The target is cerato-platanin from Fomitopsidaceae.

Target sequence: MRVSVLSSLTALAMSTLVFAQITPPIYDEVSFSSKYTDTNASVDTLTCGDQLAAEGYATVGAIPGNIAGFANITSADSSLCGKCYVLEYAGAFLTVRVVDTAGDGFVVTKGAYETLTGNQTPIPPSVDARVLEGPTSC

Starting antibody Fv, with heavy (HC) and light (LC) chains each numbered sequentially: VH: EVQLVESGGGLVQPGGSLRLSCAASGFTSSVYQDHWVRQAPGKGLEWVASIVARYGLIYYADSVKGRFTISADTSKNTAYLQMNSLRAEDTAVYYCARTDIDYGPAPALEYWGQGTLVTVSS VL: DIQMTQSPSSLSASVGDRVTITCRASQSIGDWFAWYQQKPGKAPKLLIYSASSLQSGVPSRFSGSRSGTDFTLTISSLQPEDFATYYCQQGFGGTFTFGEGTKVEIK

The two are predicted to dock like this:
């Protein structure tokens, strides 16, 4: 019986209770930009470029996943560089890898934004998305 | 090969309770949205409930709120539907369905089980 | 609560006919919309997701489109195996609604 001792049950219950009771939903703004559409662009154009190059990615298109700028990346040596966040909007989900700074919230590709927002007409210039998870390793 | 298998259906009297299980196997991704969808005899599809267990996201149709509870045990790769205060109109085949929220066609229902029959009758 | 008004409730067509089935959402749902096929005694099968994207393994004679809140499933050349009931589905806002279904019968 794994994690069946009182301290394990208490820890599991406290972990569940903390998530359910103390952790209110976290929201941040998501918008889109054409900045990341040139898949041949050098990663040197991104704030996290040195770290991405050290990981073996030479171009924007070589970076796995849906890349994004994130306002909390303020320098090239940010510990957030290359980390993933899971975003939720209106029942749709999007995982982004943050690789660049941004003015506010998350800035994603138009395609990723359409995935998150359901390609609404007219396209909203931004939405408030729930941040379900992050920063995490991708 | 991915598979969803429902179980726990049967005959129950009005006001009774029943618990359905949806056992998943062969899935290789890490995060899924699980659903229960029912179909009364000769009728269309009706969504019942959904869960994304990793994030604790749970949704119910108005017709079952307060009576049904969706849950999941990720260690057993199994979703559940606890049905209480059952009524004759809850008689249906109950399907579970699953979608990979990272790589799948969410919010569409990508994979389906075979269904399990619940009959609520005196 | 988002309603999906599906029409027609049934239709009869011959092999080779072009078949069109429609759904209207009671509010804007973007592309959070899917089409399913269900044959008697079987679970539903996903055909189209995101309003117009063809699910893997689904024949190219099936297509979907959206205009505002109006959604259309088209079967360009009906085949004998397409005898089934078709359902539309919305998934906006974390809740899900199916249309009433369209039974397609071979004439």
């Amino acid at each position: 019986m794994r994690v069946s001792v009182l301290s394990s049950l208490t820890a599991l219950a406290m972990s569940t209770l903390v998530f359910a009771q103390i952790t209110p939903p976290i929201y941040d703004e998501v918008s889109f930009s054409s900045k990341y559409t040139d898949t041949n662009a050098s990663v040197d154009t991104l704030t996290c470029g040195d770290q991405l190059a050290a990981e073996g990615y030479a171009t924007v298109g070589a970076i796995p996943g849906n890349i994004a700028g994130f306002a909390n990346i303020t320098s090239a040596d940010s510990s957030l560089c290359g980390k993933c966040y899971v975003l939720e909007y209106a029942g749709a989900f999007l995982t982004v890898r943050v690789v660049d700074t941004a003015g506010d919230g998350f800035v994603v590709t138009k395609g990723a934004y359409e995935t998150l927002t359901g390609n609404q007409t007219p396209i909203p210039p931004s939405v408030d998305a729930r941040v379900l998870e992050g920063p995490t390793s991708c | 090969e991915v598979q969803l298998v429902e179980s726990g259906g049967g005959l129950v009297q009005p006001g009774g309770s029943l618990r359905l299980s949806c056992a998943a196997s062969g899935f290789t991704s890490s995060v899924y949205q699980d659903h229960w969808v029912r179909q009364a005899p000769g009728k269309g599809l009706e969504w019942v409930a959904s869960i994304v267990a990793r994030y604790g996201l749970i949704y119910y149709a108005d017709s079952v709120k307060g009576r049904f509870t969706i849950s999941a045990d990720t260690s057993k790769n199994t979703a559940y539907l606890q049905m209480n205060s059952l009524r004759a109109e809850d008689t249906a085949v109950y399907y579970c369905a699953r979608t990979d929220i990272d790589y799948g066609p969410a919010p569409a229902l990508e994979y389906w089980g075979q269904g399990t029959l619940v009959t609520v009758s005196s | 609560d988002i309603q999906m008004t599906q029409s027609p409730s049934s239709l009869s067509a011959s092999v080779g006919d072009r078949v069109t089935i429609t759904c209207r959402a009671s509010q804007s749902i973007g592309d959070w919309f899917a089409w399913y096929q269900q044959k008697p005694g079987k679970a539903p099968k996903l055909l189209i997701y995101s309003a117009s994207s063809l699910q893997s393994g689904v024949p190219s004679r099936f297509s979907g489109s959206r205009s505002g809140t109006d959604f259309t499933l088209t079967i360009s050349s009906l085949q004998p195996e397409d005898f089934a009931t078709y359902y539309c589905q919305q998934g906006f806002g974390g809740t899900f609604t199916f249309g009433e279904g369209t039974k397609v019968e071979i004439k």

All structures and effects on binding described here are computational predictions, not laboratory measurements.

## Mutant 1

The first mutant is HC Tyr55Phe + LC Ile29Pro + LC Gly93Phe. In the parent, meaning the best design so far, HC Tyr55 rests against target Val86, Leu132 and Glu133 and hydrogen-bonds to the last. LC Ile29 grazes target Gln120, and LC Gly93 shares a backbone hydrogen bond with target Ala90. In this mutant, the predicted interaction is weakened. The pose shifts and the tyrosine's bond disappears with its hydroxyl, a plausible cost, although any of the replacements could contribute.

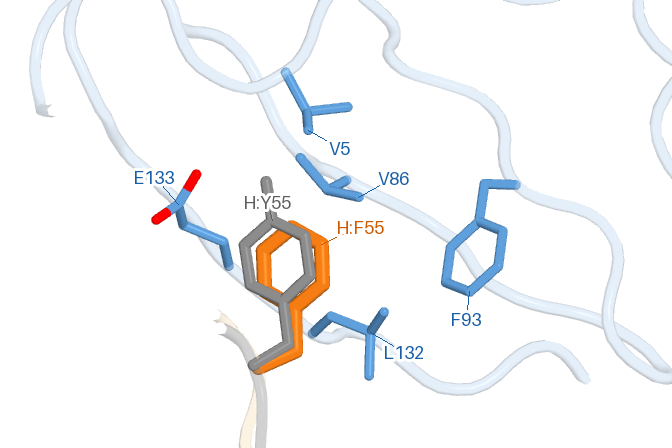
HC Tyr55Phe (old side chain gray, new orange) near target Val86, Leu132 and Glu133 (blue), with the parent overlaid on the new pose. Throughout, dashed lines are the polar contacts of just the one model drawn; the text goes by what most predictions agree on, which may be fewer bonds.

## Mutant 2

HC Leu57Phe + HC Asp102Glu + LC Gly93Val alters, respectively, a contact with target Phe93 and hydrogen bonds to target Thr95 and Ala90. These replacements are expected to make binding weaker. The phenylalanine additionally reaches target Glu88, Arg130 and Leu132, but the longer glutamate loses the Thr95 bond. Valine keeps the backbone bond, though its branching may strain the loop.

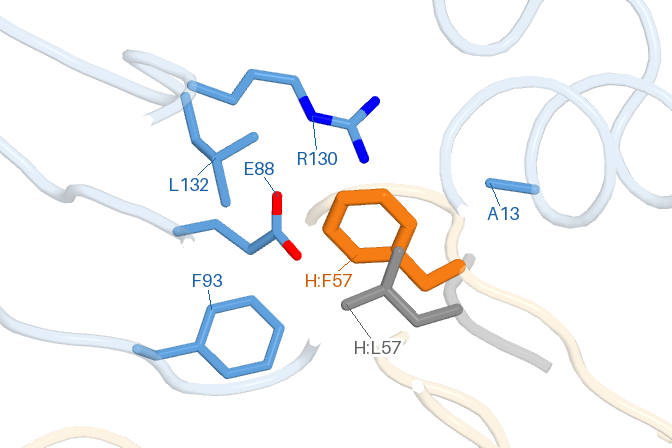
HC Leu57Phe with target Glu88, Phe93, Arg130 and Leu132.

## Mutant 3

HC Tyr55Arg replaces the ring lying on target Val86, Leu132 and Glu133. Predicted affinity decreases sharply, and no reliable pose emerges. Although arginine could pair with the glutamate, it is probably a poor cover for the two hydrophobic residues.

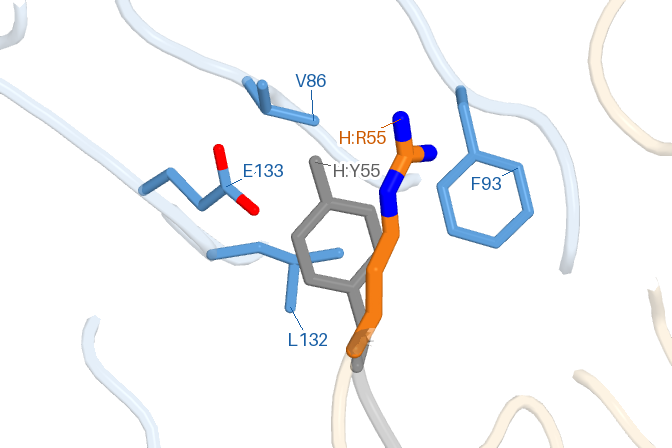
HC Tyr55Arg with target Val86, Phe93, Leu132 and Glu133.

## Mutant 4

HC Ile101Leu changes a residue in contact with target Phe93. The computed verdict is essentially no change, and the parent stays. Leucine meets the same ring, suggesting that either branching pattern fits.

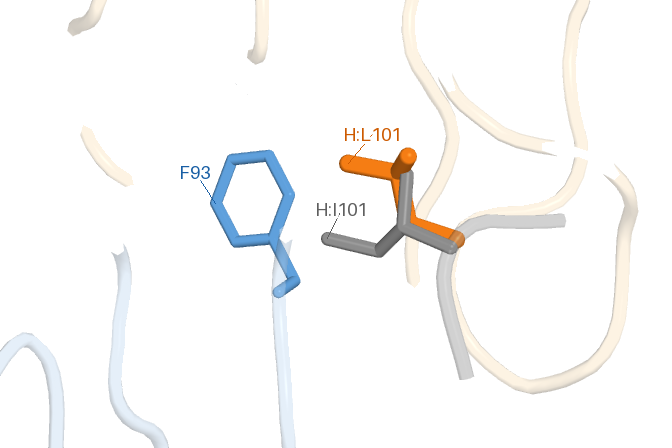
HC Ile101Leu beside target Phe93.

## Mutant 5

HC Ala106Ser + LC Phe92Leu replaces an alanine without stable target contacts and a ring resting on target Ala90. The modelled interaction is strengthened, and this mutant becomes the parent. In a shifted pose, the serine brushes target Gly91, Ala92 and Phe93, while the leucine hardly reaches Ala90. These faint contacts do not explain the gain, and neither replacement can be credited alone.

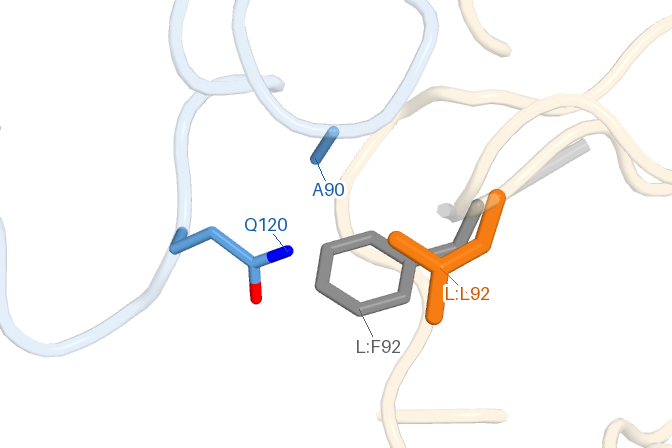
LC Phe92Leu with target Ala90 and Gln120.

## Mutant 6

HC Arg54Tyr replaces the salt-bridge partner of target Glu133. Adding it is predicted to make binding weaker. The pose moves, and tyrosine hydrogen-bonds to the same glutamate, but a neutral donor apparently cannot substitute for the positive charge.

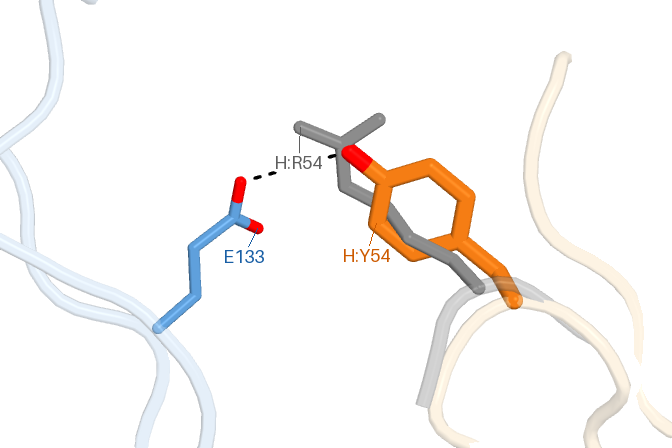
HC Arg54Tyr beside target Glu133.

## Mutant 7

HC Tyr55Lys + LC Gly30Ser + LC Gly94Leu removes the ring on target Val86, Leu132 and Glu133, along with glycines that skim target Gly118 and Gln120, and Ala90 and Gly91, respectively. Computed affinity falls steeply. The binder cannot be placed with confidence, as with arginine at HC 55, so losing the ring may be sufficient cause.

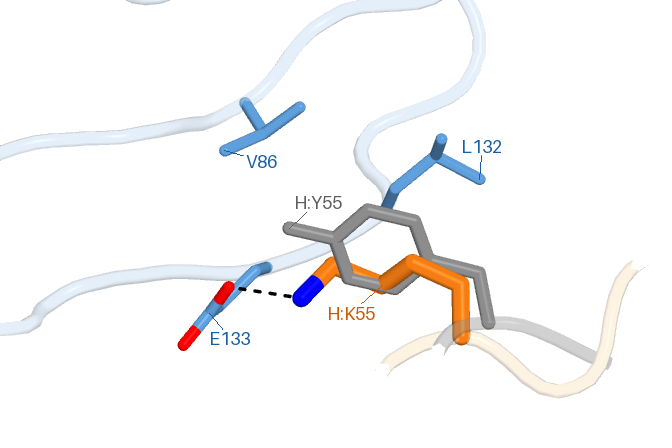
HC Tyr55Lys with target Val86, Leu132 and Glu133.

## Mutant 8

This mutant is LC Asp31Asn + LC Gly91Leu + LC Gly94Arg. The aspartate hydrogen-bonds to target Gly118 and Asn119, and both glycines lightly touch target Ala90. The predicted verdict is severe impairment. With no dependable pose to inspect, one can only infer that two bulky side chains may crowd or distort the third LC binding loop.

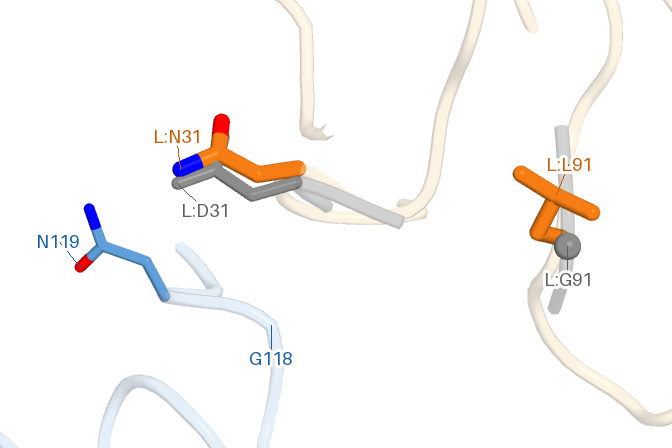
LC Asp31Asn + LC Gly91Leu with target Gly118 and Asn119.

## Mutant 9

LC Gly30Met adds a side chain where glycine only just reaches target Gly118 and Gln120. The modelled interaction is weakened. Methionine lies against both residues, but the pose shifts, so the extra contact may come at the expense of the overall fit.

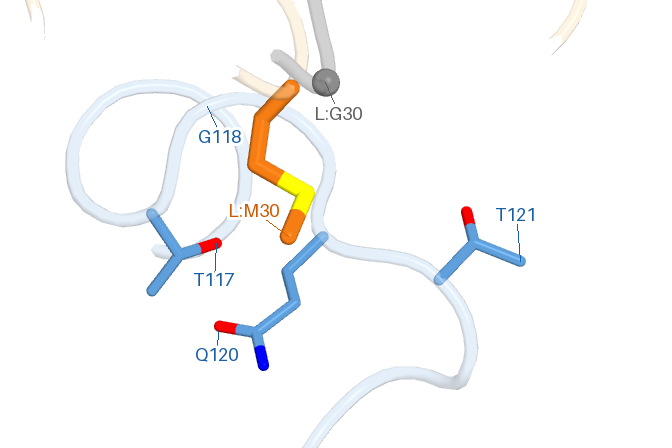
LC Gly30Met with target Thr117, Gly118, Gln120 and Thr121.

## Mutant 10

LC Trp32Tyr exchanges the aromatic residue seated among target Tyr89, Ala90, Ala92, Thr117 and Gly118. This replacement is expected to make binding tighter and is carried forward. Tyrosine gives up the Tyr89 contact but hydrogen-bonds to the target backbone at Leu116, Thr117 and Gly118, while HC Ser106 gains a bond to the backbone of target Phe93. A smaller ring bearing a hydroxyl probably suits this exposed main chain better.

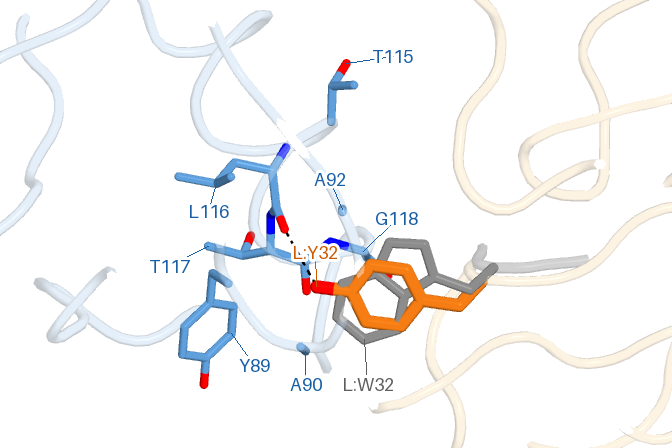
LC Trp32Tyr with target Tyr89, Ala90, Ala92 and Thr115 through Gly118.

## Mutant 11

HC Arg54Asn + HC Ile101Leu + LC Asp31Gln affects the salt bridge to target Glu133, the contact with target Phe93 and the bonds to target Gly118 and Asn119. Predicted affinity decreases greatly. Leucine and glutamine preserve their predecessors' contacts, but asparagine holds none, and LC Tyr32 no longer packs against target Leu116. The lost salt bridge is the likeliest cause, consistent with mutant 6.

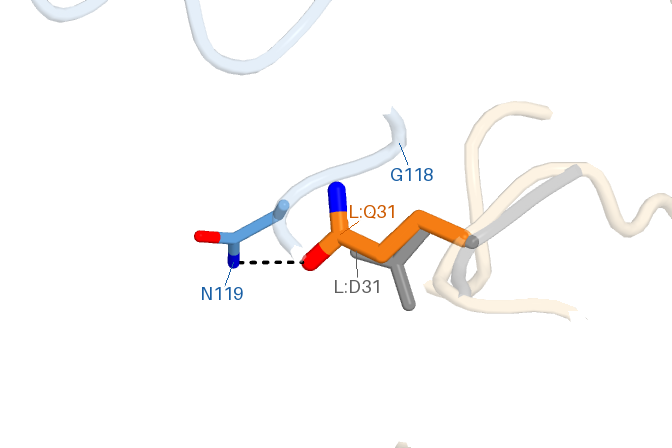
LC Asp31Gln with target Gly118 and Asn119.

## Mutant 12

HC Tyr55Arg + LC Asp31Asn changes the ring on target Val86, Leu132 and Glu133 and the aspartate bonded to target Gly118 and Asn119. The computed verdict is impairment. Arginine bonds to the Leu132 backbone but loses Val86 and the Glu133 hydrogen bond, and asparagine drops the Asn119 bond. New HC contacts with target Gly65, Phe93 and Thr95 apparently do not compensate.

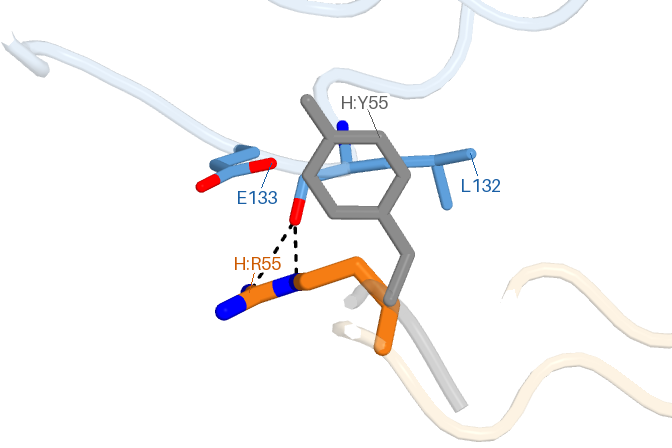
HC Tyr55Arg with target Leu132 and Glu133, the parent overlaid on the new pose.

## Mutant 13

LC Ser53Thr alters a residue with no lasting target contact. The predicted interaction is preserved, and the parent is retained. Threonine also stays clear of the target, presumably leaving its extra methyl group without effect.

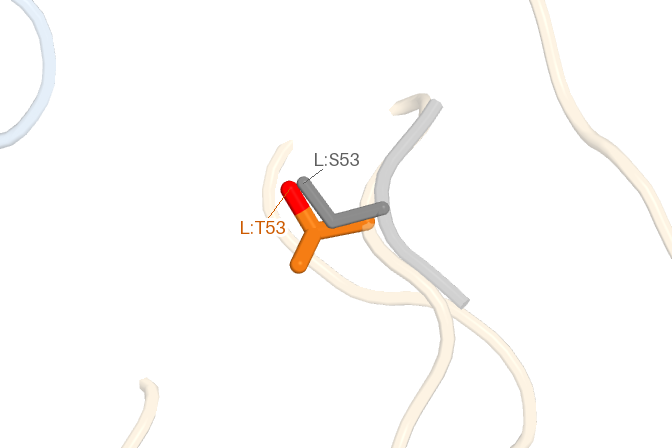
LC Ser53Thr, with no target residue near enough to draw.

## Mutant 14

HC Asp102Phe + LC Asp31Asn + LC Ser53Thr replaces an aspartate bonded to target Thr95, another bonded to target Gly118 and Asn119, and the noncontacting serine. Together they are predicted to tighten binding, and all three enter the parent. Phenylalanine lies on target Val86 and Thr95, while asparagine keeps Gly118 but releases Asn119. Added hydrophobic contact or the removal of two negative charges may help; the threonine, neutral alone, probably matters little.

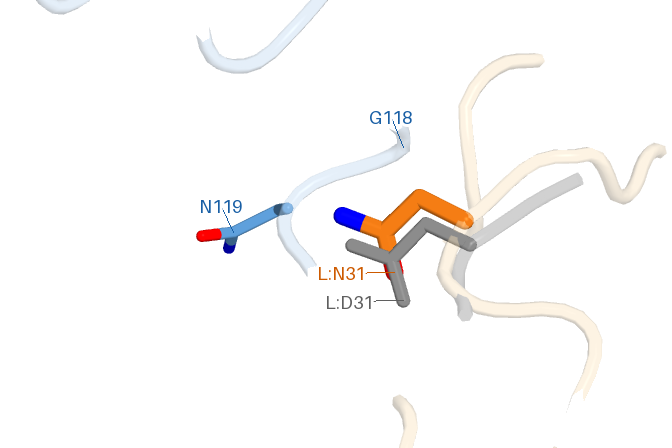
LC Asp31Asn with target Gly118 and Asn119.

## Mutant 15

HC Tyr55Trp enlarges the ring against target Val86, Leu132 and Glu133. Modelled affinity decreases. Tryptophan keeps these contacts, adds target Phe93 and bonds to the Leu132 backbone, but HC Phe102 loses target Thr95. The larger ring may therefore disturb neighbouring packing.

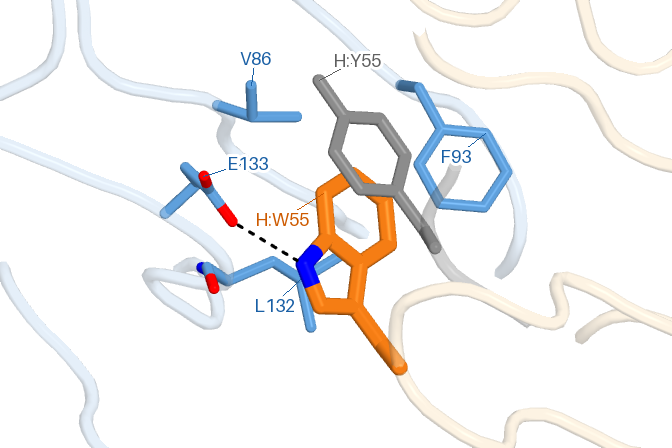
HC Tyr55Trp with target Val86, Phe93, Leu132 and Glu133.

## Mutant 16

LC Asn31Asp + LC Gly93Ala changes residues whose backbones bond to target Gly118 and Ala90, respectively. The predicted verdict is strong impairment. Both bonds persist and aspartate regains target Asn119, so the contacts do not account for the loss. The restored charge or the loss of glycine's flexibility could be responsible.

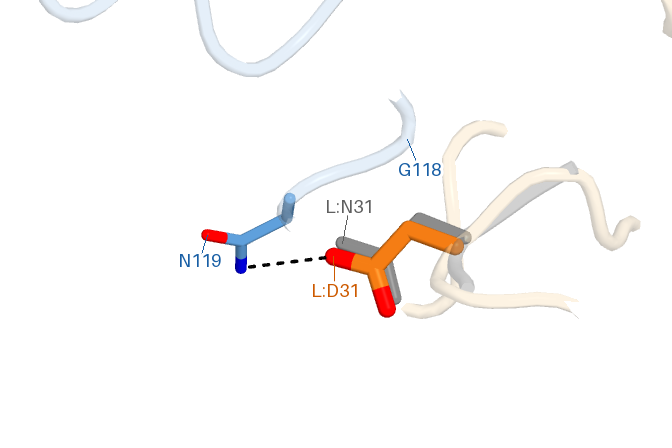
LC Asn31Asp with target Gly118 and Asn119.

## The preferred design

Mutant 14 is the best overall, with a confidently modelled interface and far better predicted binding than the starting design. It carries HC Asp102Phe + HC Ala106Ser + LC Asp31Asn + LC Trp32Tyr + LC Ser53Thr + LC Phe92Leu.

Final sequence: VH: EVQLVESGGGLVQPGGSLRLSCAASGFTSSVYQDHWVRQAPGKGLEWVASIVARYGLIYYADSVKGRFTISADTSKNTAYLQMNSLRAEDTAVYYCARTDIFYGPSPALEYWGQGTLVTVSS VL: DIQMTQSPSSLSASVGDRVTITCRASQSIGNYFAWYQQKPGKAPKLLIYSASTLQSGVPSRFSGSRSGTDFTLTISSLQPEDFATYYCQQGLGGTFTFGEGTKVEIK

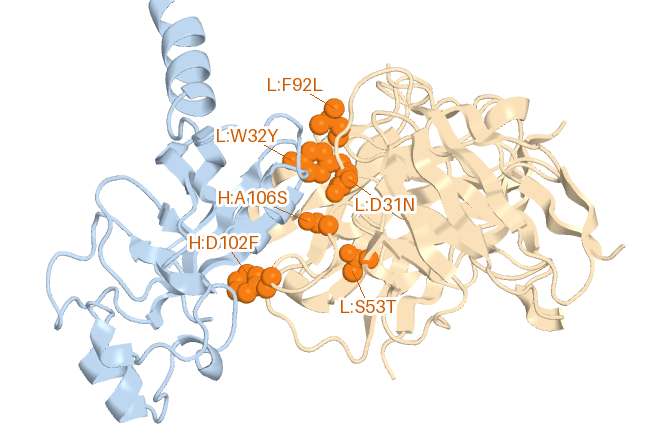
The final complex, with the target pale blue, the binder pale orange and side chains that differ from the start as orange spheres.

The predictions favor a positive charge at HC 54 facing target Glu133, and tyrosine at HC 55 to bond to that glutamate while covering target Val86 and Leu132. Target Phe93 is met by aliphatic side chains at HC 57 and 101, with HC Ser106 bonding to its backbone. Phenylalanine at HC 102 and neutral asparagine at LC 31 are also favored, although, like that serine, only as parts of combinations.

Much of the remaining recognition involves target backbone. LC Tyr32, the one individually demonstrated predicted gain, bonds to target Leu116 through Gly118. LC Asn31, LC Arg66, LC Gly93 and HC Tyr103 bond to target Gly118, Asn119, Ala90 and Cys138, respectively.

The predictions disfavor removing the HC 54 charge or placing basic residues or tryptophan at HC 55. Every mutant replacing a glycine at LC 30, 91, 93 or 94 also fares worse, though only LC 30 is tested alone. Extra contacts from a larger side chain are not in themselves a sign of better predicted binding.